The target was a bacterial DUF1330 domain-containing protein: MAAYLLARVEVTDWDRYKEYTKKTPGAIAKYGGKFIVRAGDMVTLEGPEETRRVVLIEFPSFEKAKEFYYSHEYQEAKKLRAGAATGQFLAIDGVD

The starting design was a 79-residue minibinder: SNNAALEGMSPEELLKEMYKVAEEYLEDNDPKDEVEVAEMFQELYAAMKEDGGNLKKMRKIIRKLRKKLKEKKAKKAAQ

A model of the two together, with the target as the first chain:
Amino acid sequence: MAAYLLARVEVTDWDRYKEYTKKTPGAIAKYGGKFIVRAGDMVTLEGPEETRRVVLIEFPSFEKAKEFYYSHEYQEAKKLRAGAATGQFLAIDGVD
Amino acid sequence: SNNAALEGMSPEELLKEMYKVAEEYLEDNDPKDEVEVAEMFQELYAAMKEDGGNLKKMRKIIRKLRKKLKEKKAKKAAQ
Repeated sequence: MAAYLLARVEVTDWDRYKEYTKKTPGAIAKYGGKFIVRAGDMVTLEGPEETRRVVLIEFPSFEKAKEFYYSHEYQEAKKLRAGAATGQFLAIDGVD
Repeated sequence: SNNAALEGMSPEELLKEMYKVAEEYLEDNDPKDEVEVAEMFQELYAAMKEDGGNLKKMRKIIRKLRKKLKEKKAKKAAQ
């Protein structure tokens, strides 16, 4: 059953944040993740405007999404974005 | 050259080389490149997991990314 990592991120220091994004494609792939949404154009259709960057990554399972997030590879990458961005990261199980 | 010979590398060394080339390729912080590189990493990991490791396929993926990096640098220099 597929699961998802949803991130909503406000970047405040792009030079530092890009060092994080250089590391994440390899870490994502190691745990079977694939980008579904990567900061694509977005329109708020109802409710408060969402202005943050949105990323949606599909994983083969809820467990794989959690394994990715807590992995050594991702946690080392995450240190690179400390102080460069704020946001919300959710692991969400899918319906299948 | 900085294009290290791939034929002598173990799967682990090839993975490290892929990371090195990928980080250079992603220097411009283009979201489309991140998606592309993630897809290439998926292919690399699949090749690593094939029966006995498919080193020839792993090297092919890395050479493809090296070529893309060379093309990106050439395009940037012409601008």

The site centered on a helical stretch of the target, where the lysines K18, K22, K23 and K30 lay alongside the small residues T21, P25, G26 and A29. Next to it, a strand supplied F35 and R38. All structures and binding outcomes here were computed, and none was measured in an assay. Each swap was made in the parent sequence, the best binder design up to that point.

Trial 1 swapped E to R at position 23, in the binder's first helix, where glutamate lay against target K22 and formed a salt bridge with target K23. Predicted affinity was much lower. The arginine found no steady partner and the binder sat differently, probably because a positive charge now faced two lysines.

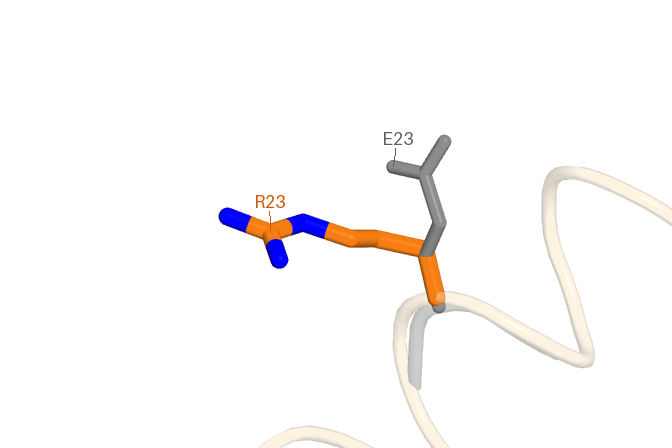
E to R at position 23, with the old binder overlaid on the new pose, the old side chain gray and the new one orange; target residues, blue in other close-ups, are too distant to appear. In every panel, a dashed line is a polar contact in that particular model; the discussion ignores those that don't recur across predictions.

Trial 2 changed Y to F at position 19, also in the first helix. The tyrosine touched target G26 and hydrogen-bonded to the backbone of target A27. The variant was a poorer predicted binder. Phenylalanine kept the G26 contact but lost the bond, suggesting that the polar tip mattered.

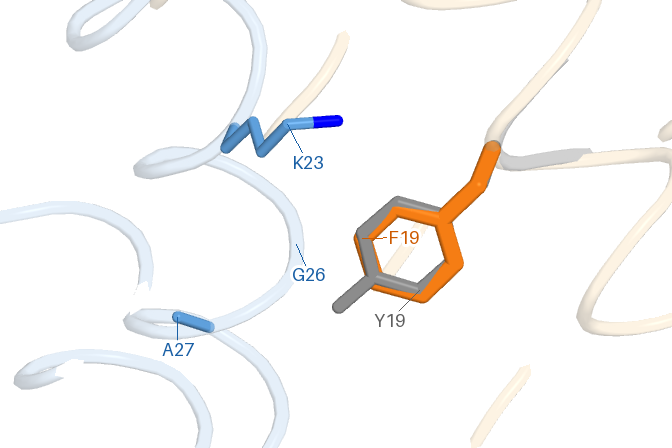
Y to F at position 19, beside target K23, G26 and A27.

In trial 3, the swap was E to W at position 34, in the second helix. This glutamate hydrogen-bonded to target T21 and paired with target R38. The modelled interface deteriorated sharply. Tryptophan rested against target T21 and F35, but that packing apparently could not replace the salt bridge and hydrogen bond.

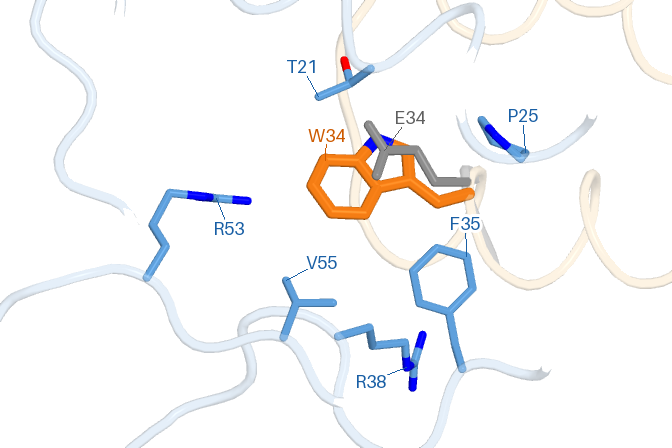
E to W at position 34, with target residues including T21, F35 and R38.

Trial 4 swapped E to W at position 27, a loop residue that formed salt bridges with target K18 and K22 while lying near the like-charged target E19. Predicted affinity was lower. Tryptophan only grazed K22, and binder E34 gained packing but lost its bond to target T21. The missing charge pairs were the likely cost.

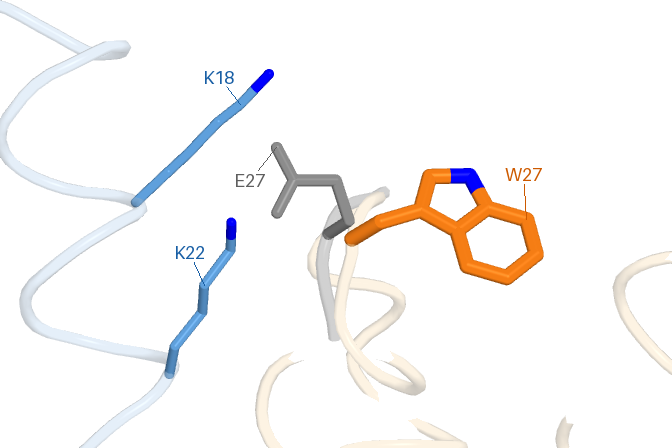
E to W at position 27, near target K18 and K22.

Trial 5 changed N to L at position 29, in the same loop. The asparagine touched target W14 and K18 and hydrogen-bonded to target T21. Predicted affinity was about the same. Leucine lay against those same residues, so its packing may have offset the lost bond. The swap was not kept.

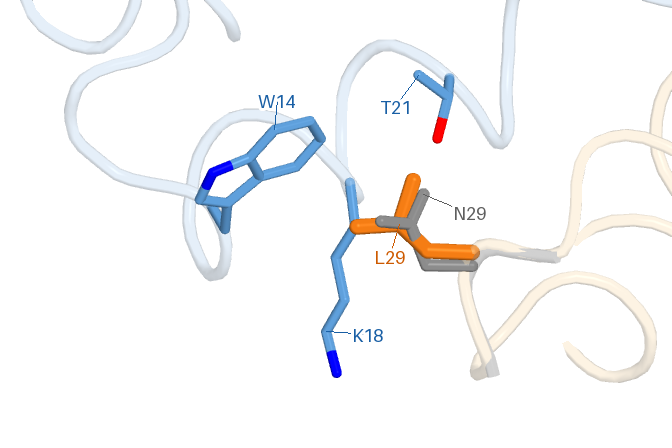
N to L at position 29, with target W14, K18 and T21.

Trial 6 swapped Y to V at position 19, replacing the tyrosine that reached target G26 and A27. This design was expected to be a weaker binder. Valine made no lasting target contact, and like phenylalanine it put a wholly nonpolar group where a polar one seemed preferable.

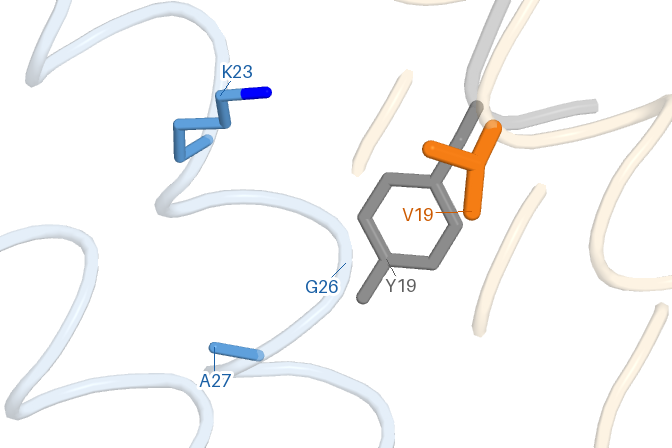
Y to V at position 19, beside target K23, G26 and A27.

Trial 7 changed Q to N at position 42, where the second helix touched target A29 and hydrogen-bonded to the backbone of target G33. The modelled interface held steady. Asparagine made the same contacts, so the shorter reach seemed sufficient, but the parent sequence kept its glutamine.

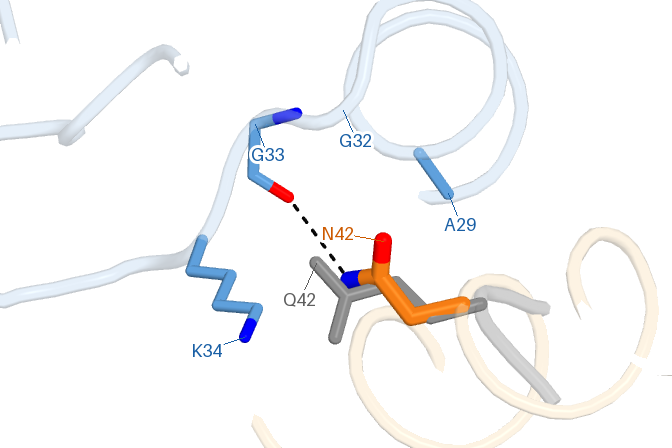
Q to N at position 42, with target A29, G32, G33 and K34.

In trial 8, the swap was E to S at position 27, the partner of target K18 and K22. The result was a poorer predicted binder. Serine merely brushed K22. With both a small and a bulky neutral residue falling short, the negative charge looked like the useful feature.

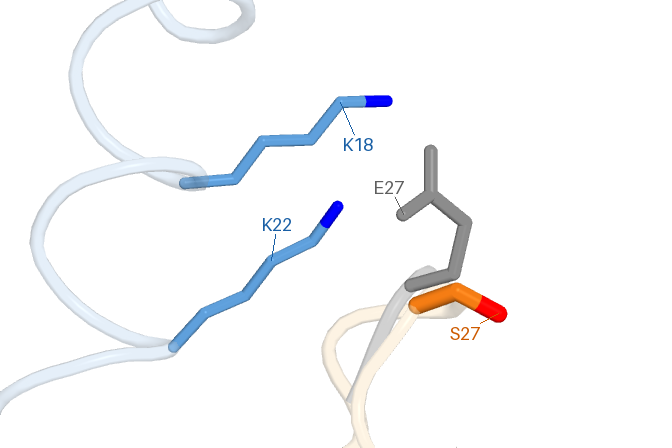
E to S at position 27, near target K18 and K22.

Trial 9 swapped A to N at position 38, in the second helix, where alanine sat against target P25 and F35. Predicted affinity was higher. Asparagine preserved that packing and added hydrogen bonds to the target backbone at P25 and G33, which probably outweighed the loss of binder E34's bond to target T21. N38 joined the parent sequence.

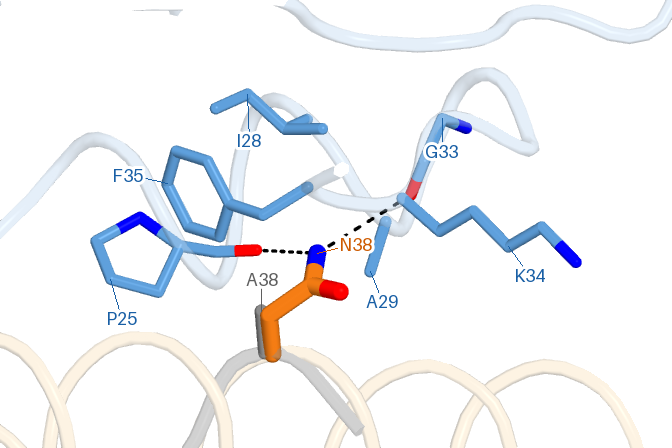
A to N at position 38, with target residues including P25, G33 and F35.

Trial 10 changed F to N at position 41, a second-helix residue whose ring covered target G26. The design was expected to be a far weaker binder, and it could not be placed reliably on the target. Glycine leaves a helix's backbone exposed, and a broad nonpolar ring plausibly fitted that surface much better than a small amide.

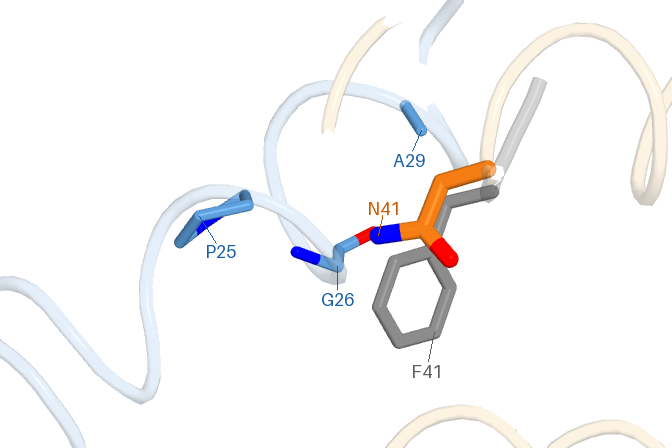
F to N at position 41, with target P25, G26 and A29.

Trial 11 swapped N to Q at position 29, which touched target K18 in the current parent sequence. Predicted affinity was essentially unchanged. Glutamine kept that contact, another sign of a tolerant position, and the swap was not carried forward.

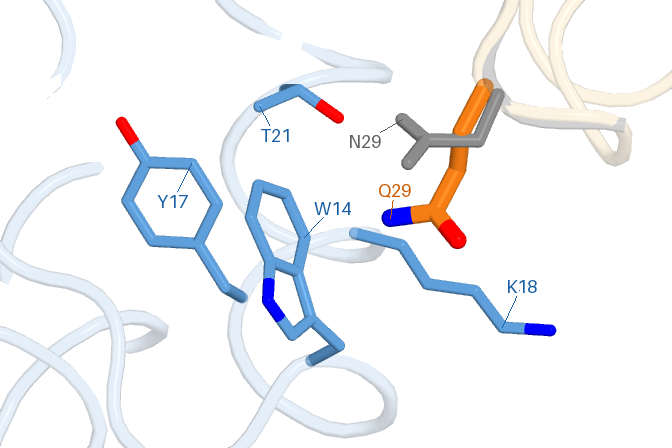
N to Q at position 29, with target W14, Y17, K18 and T21.

In trial 12, the swap was F to T at position 41, the ring over target G26. Predicted affinity was far lower. Threonine touched target A29 instead. Binder E34 and Q42 picked up contacts, while binder Y19 lost its bond to target A27. A small side chain again seemed unable to stand in for the ring.

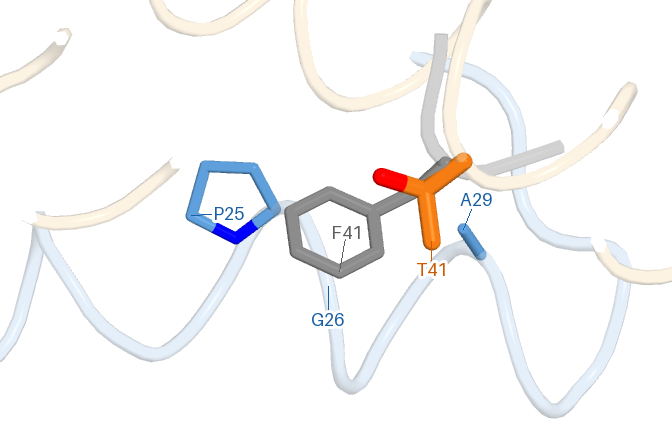
F to T at position 41, with target P25, G26 and A29.

Trial 13 changed V to Q at position 35, where the second helix leaned on target F35 and R38. The modelled interface deteriorated. Glutamine made only glancing contact with target F35, whose aromatic surface likely suited a compact nonpolar neighbor better than a flexible polar one.

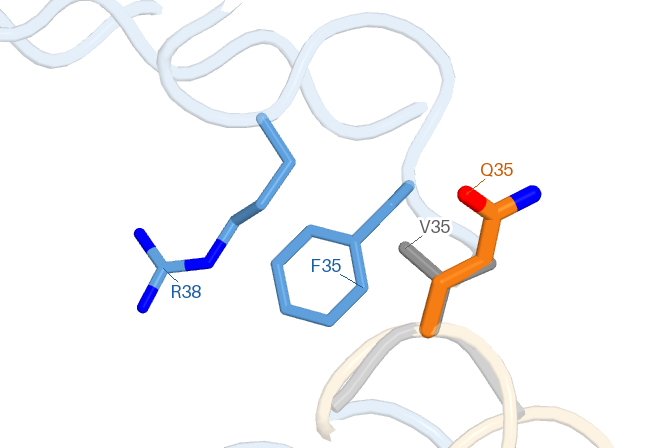
V to Q at position 35, beside target F35 and R38.

Trial 14 repeated Y to F at position 19, now with N38 in the binder. Here the tyrosine touched target G26 and hydrogen-bonded to the target backbone at both G26 and A27. Predicted affinity was lower again. Phenylalanine retained only the packing, and a new contact between binder E34 and target P25 apparently did not make up for the missing hydroxyl.

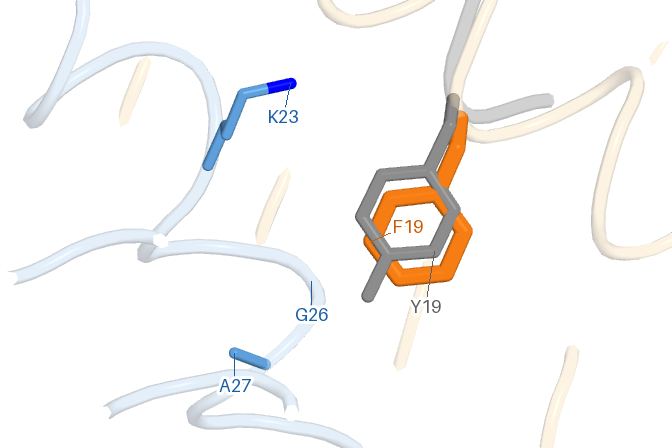
Y to F at position 19, with target K23, G26 and A27.

Trial 15 swapped Y to R at position 19, replacing the same tyrosine at target G26 and A27. The variant was a comparable predicted binder and was not kept. Arginine had no steady target partner, so the contacts did not explain why it was tolerated.

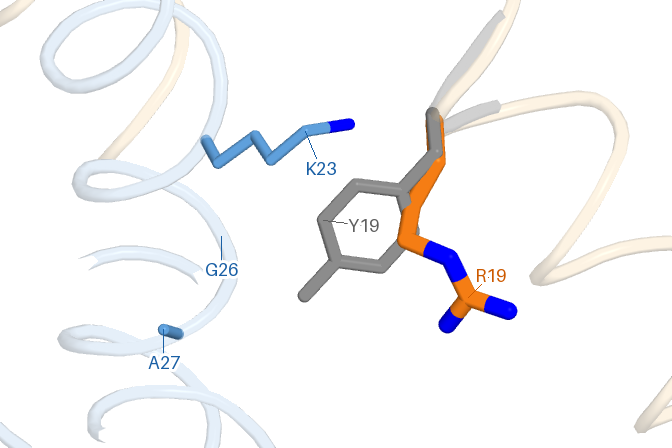
Y to R at position 19, near target K23, G26 and A27.

Trial 16 changed E to K at position 23, the glutamate nestled against target K22 and K23. This was a much poorer predicted binder, with no dependable placement on the target. As with arginine at this position, turning a salt bridge into repulsion was the probable cause.

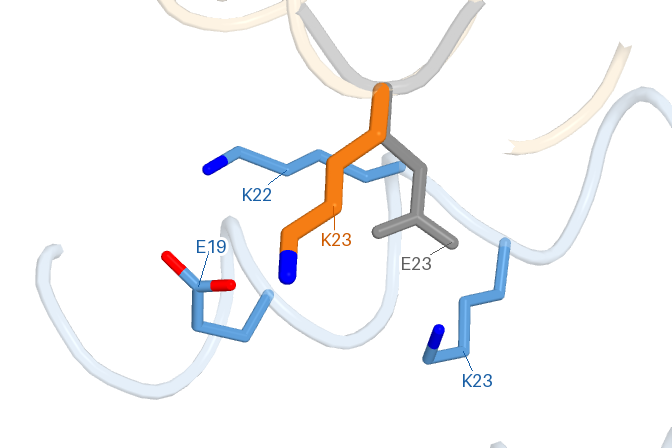
E to K at position 23, overlaid on the parent sequence's pose, with target E19, K22 and K23.

In trial 17, the swap was Y to Q at position 19, where tyrosine bonded to the target backbone at G26 and A27. The modelled interface improved. Glutamine hydrogen-bonded to the backbone of target K22 instead, perhaps a more comfortable fit for a flexible polar side chain. Q19 joined N38 in the parent sequence.

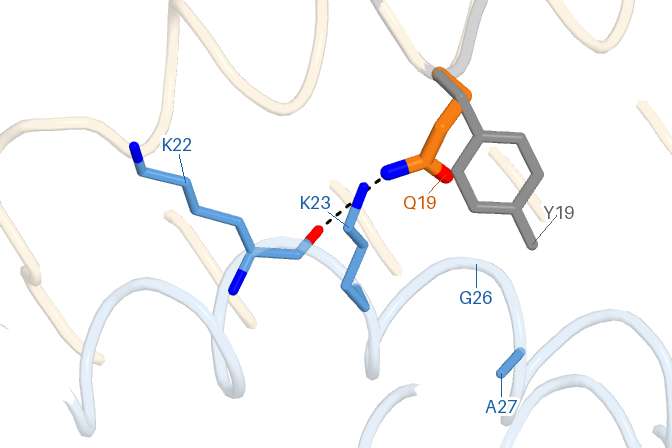
Y to Q at position 19, with target K22, K23, G26 and A27.

Trial 18 tested F to T at position 41 in this new background, where the ring still lay on target G26. The design was expected to be a much weaker binder. Threonine again touched target A29, and the contacts gained by binder E34 and Q42 seemed a poor trade for the ring.

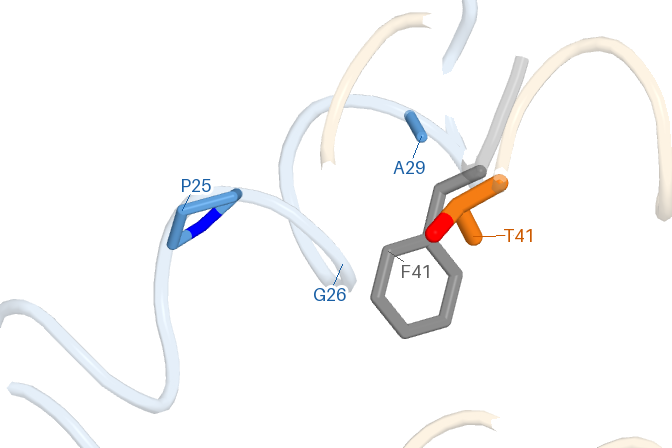
F to T at position 41, beside target P25, G26 and A29.

The best design overall came from trial 17 and carried A to N at position 38 and Y to Q at position 19: SNNAALEGMSPEELLKEMQKVAEEYLEDNDPKDEVEVNEMFQELYAAMKEDGGNLKKMRKIIRKLRKKLKEKKAKKAAQ

Its predicted affinity was much higher than that of the starting design, and its interface was modelled with confidence.

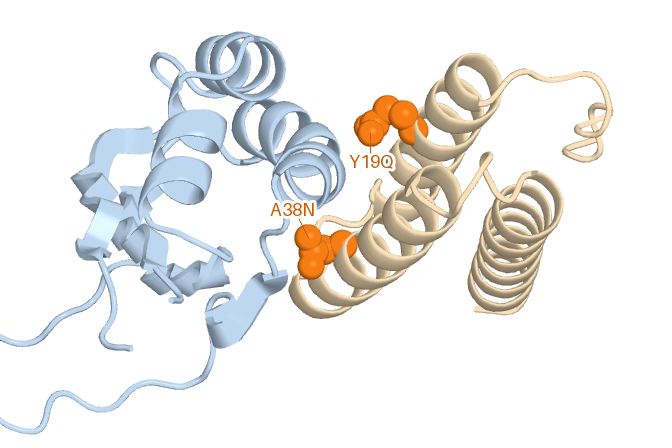
The final complex, with the target pale blue, the binder pale orange and the side chains changed from the start as orange spheres.

Against this target, the predictions favored a binder that met positive charges with glutamates: E23 for target K23, E27 for target K18 and K22, and E34 for target R38. They also favored nonpolar packing, with the large ring of binder F41 over target G26 and the compact binder V35 against target F35. Both gains came from amide side chains that reached the target's backbone, N38 at P25 and G33, and Q19 at K22. Binder positions 29 and 42 tolerated the few swaps tried.

The changes to avoid, by the same predictions, were above all a positive charge at binder position 23, tryptophan in place of the glutamate at 34, and a small polar residue at 41. Neutral residues at 27, glutamine at 35 and purely nonpolar side chains at 19 carried smaller but clear costs.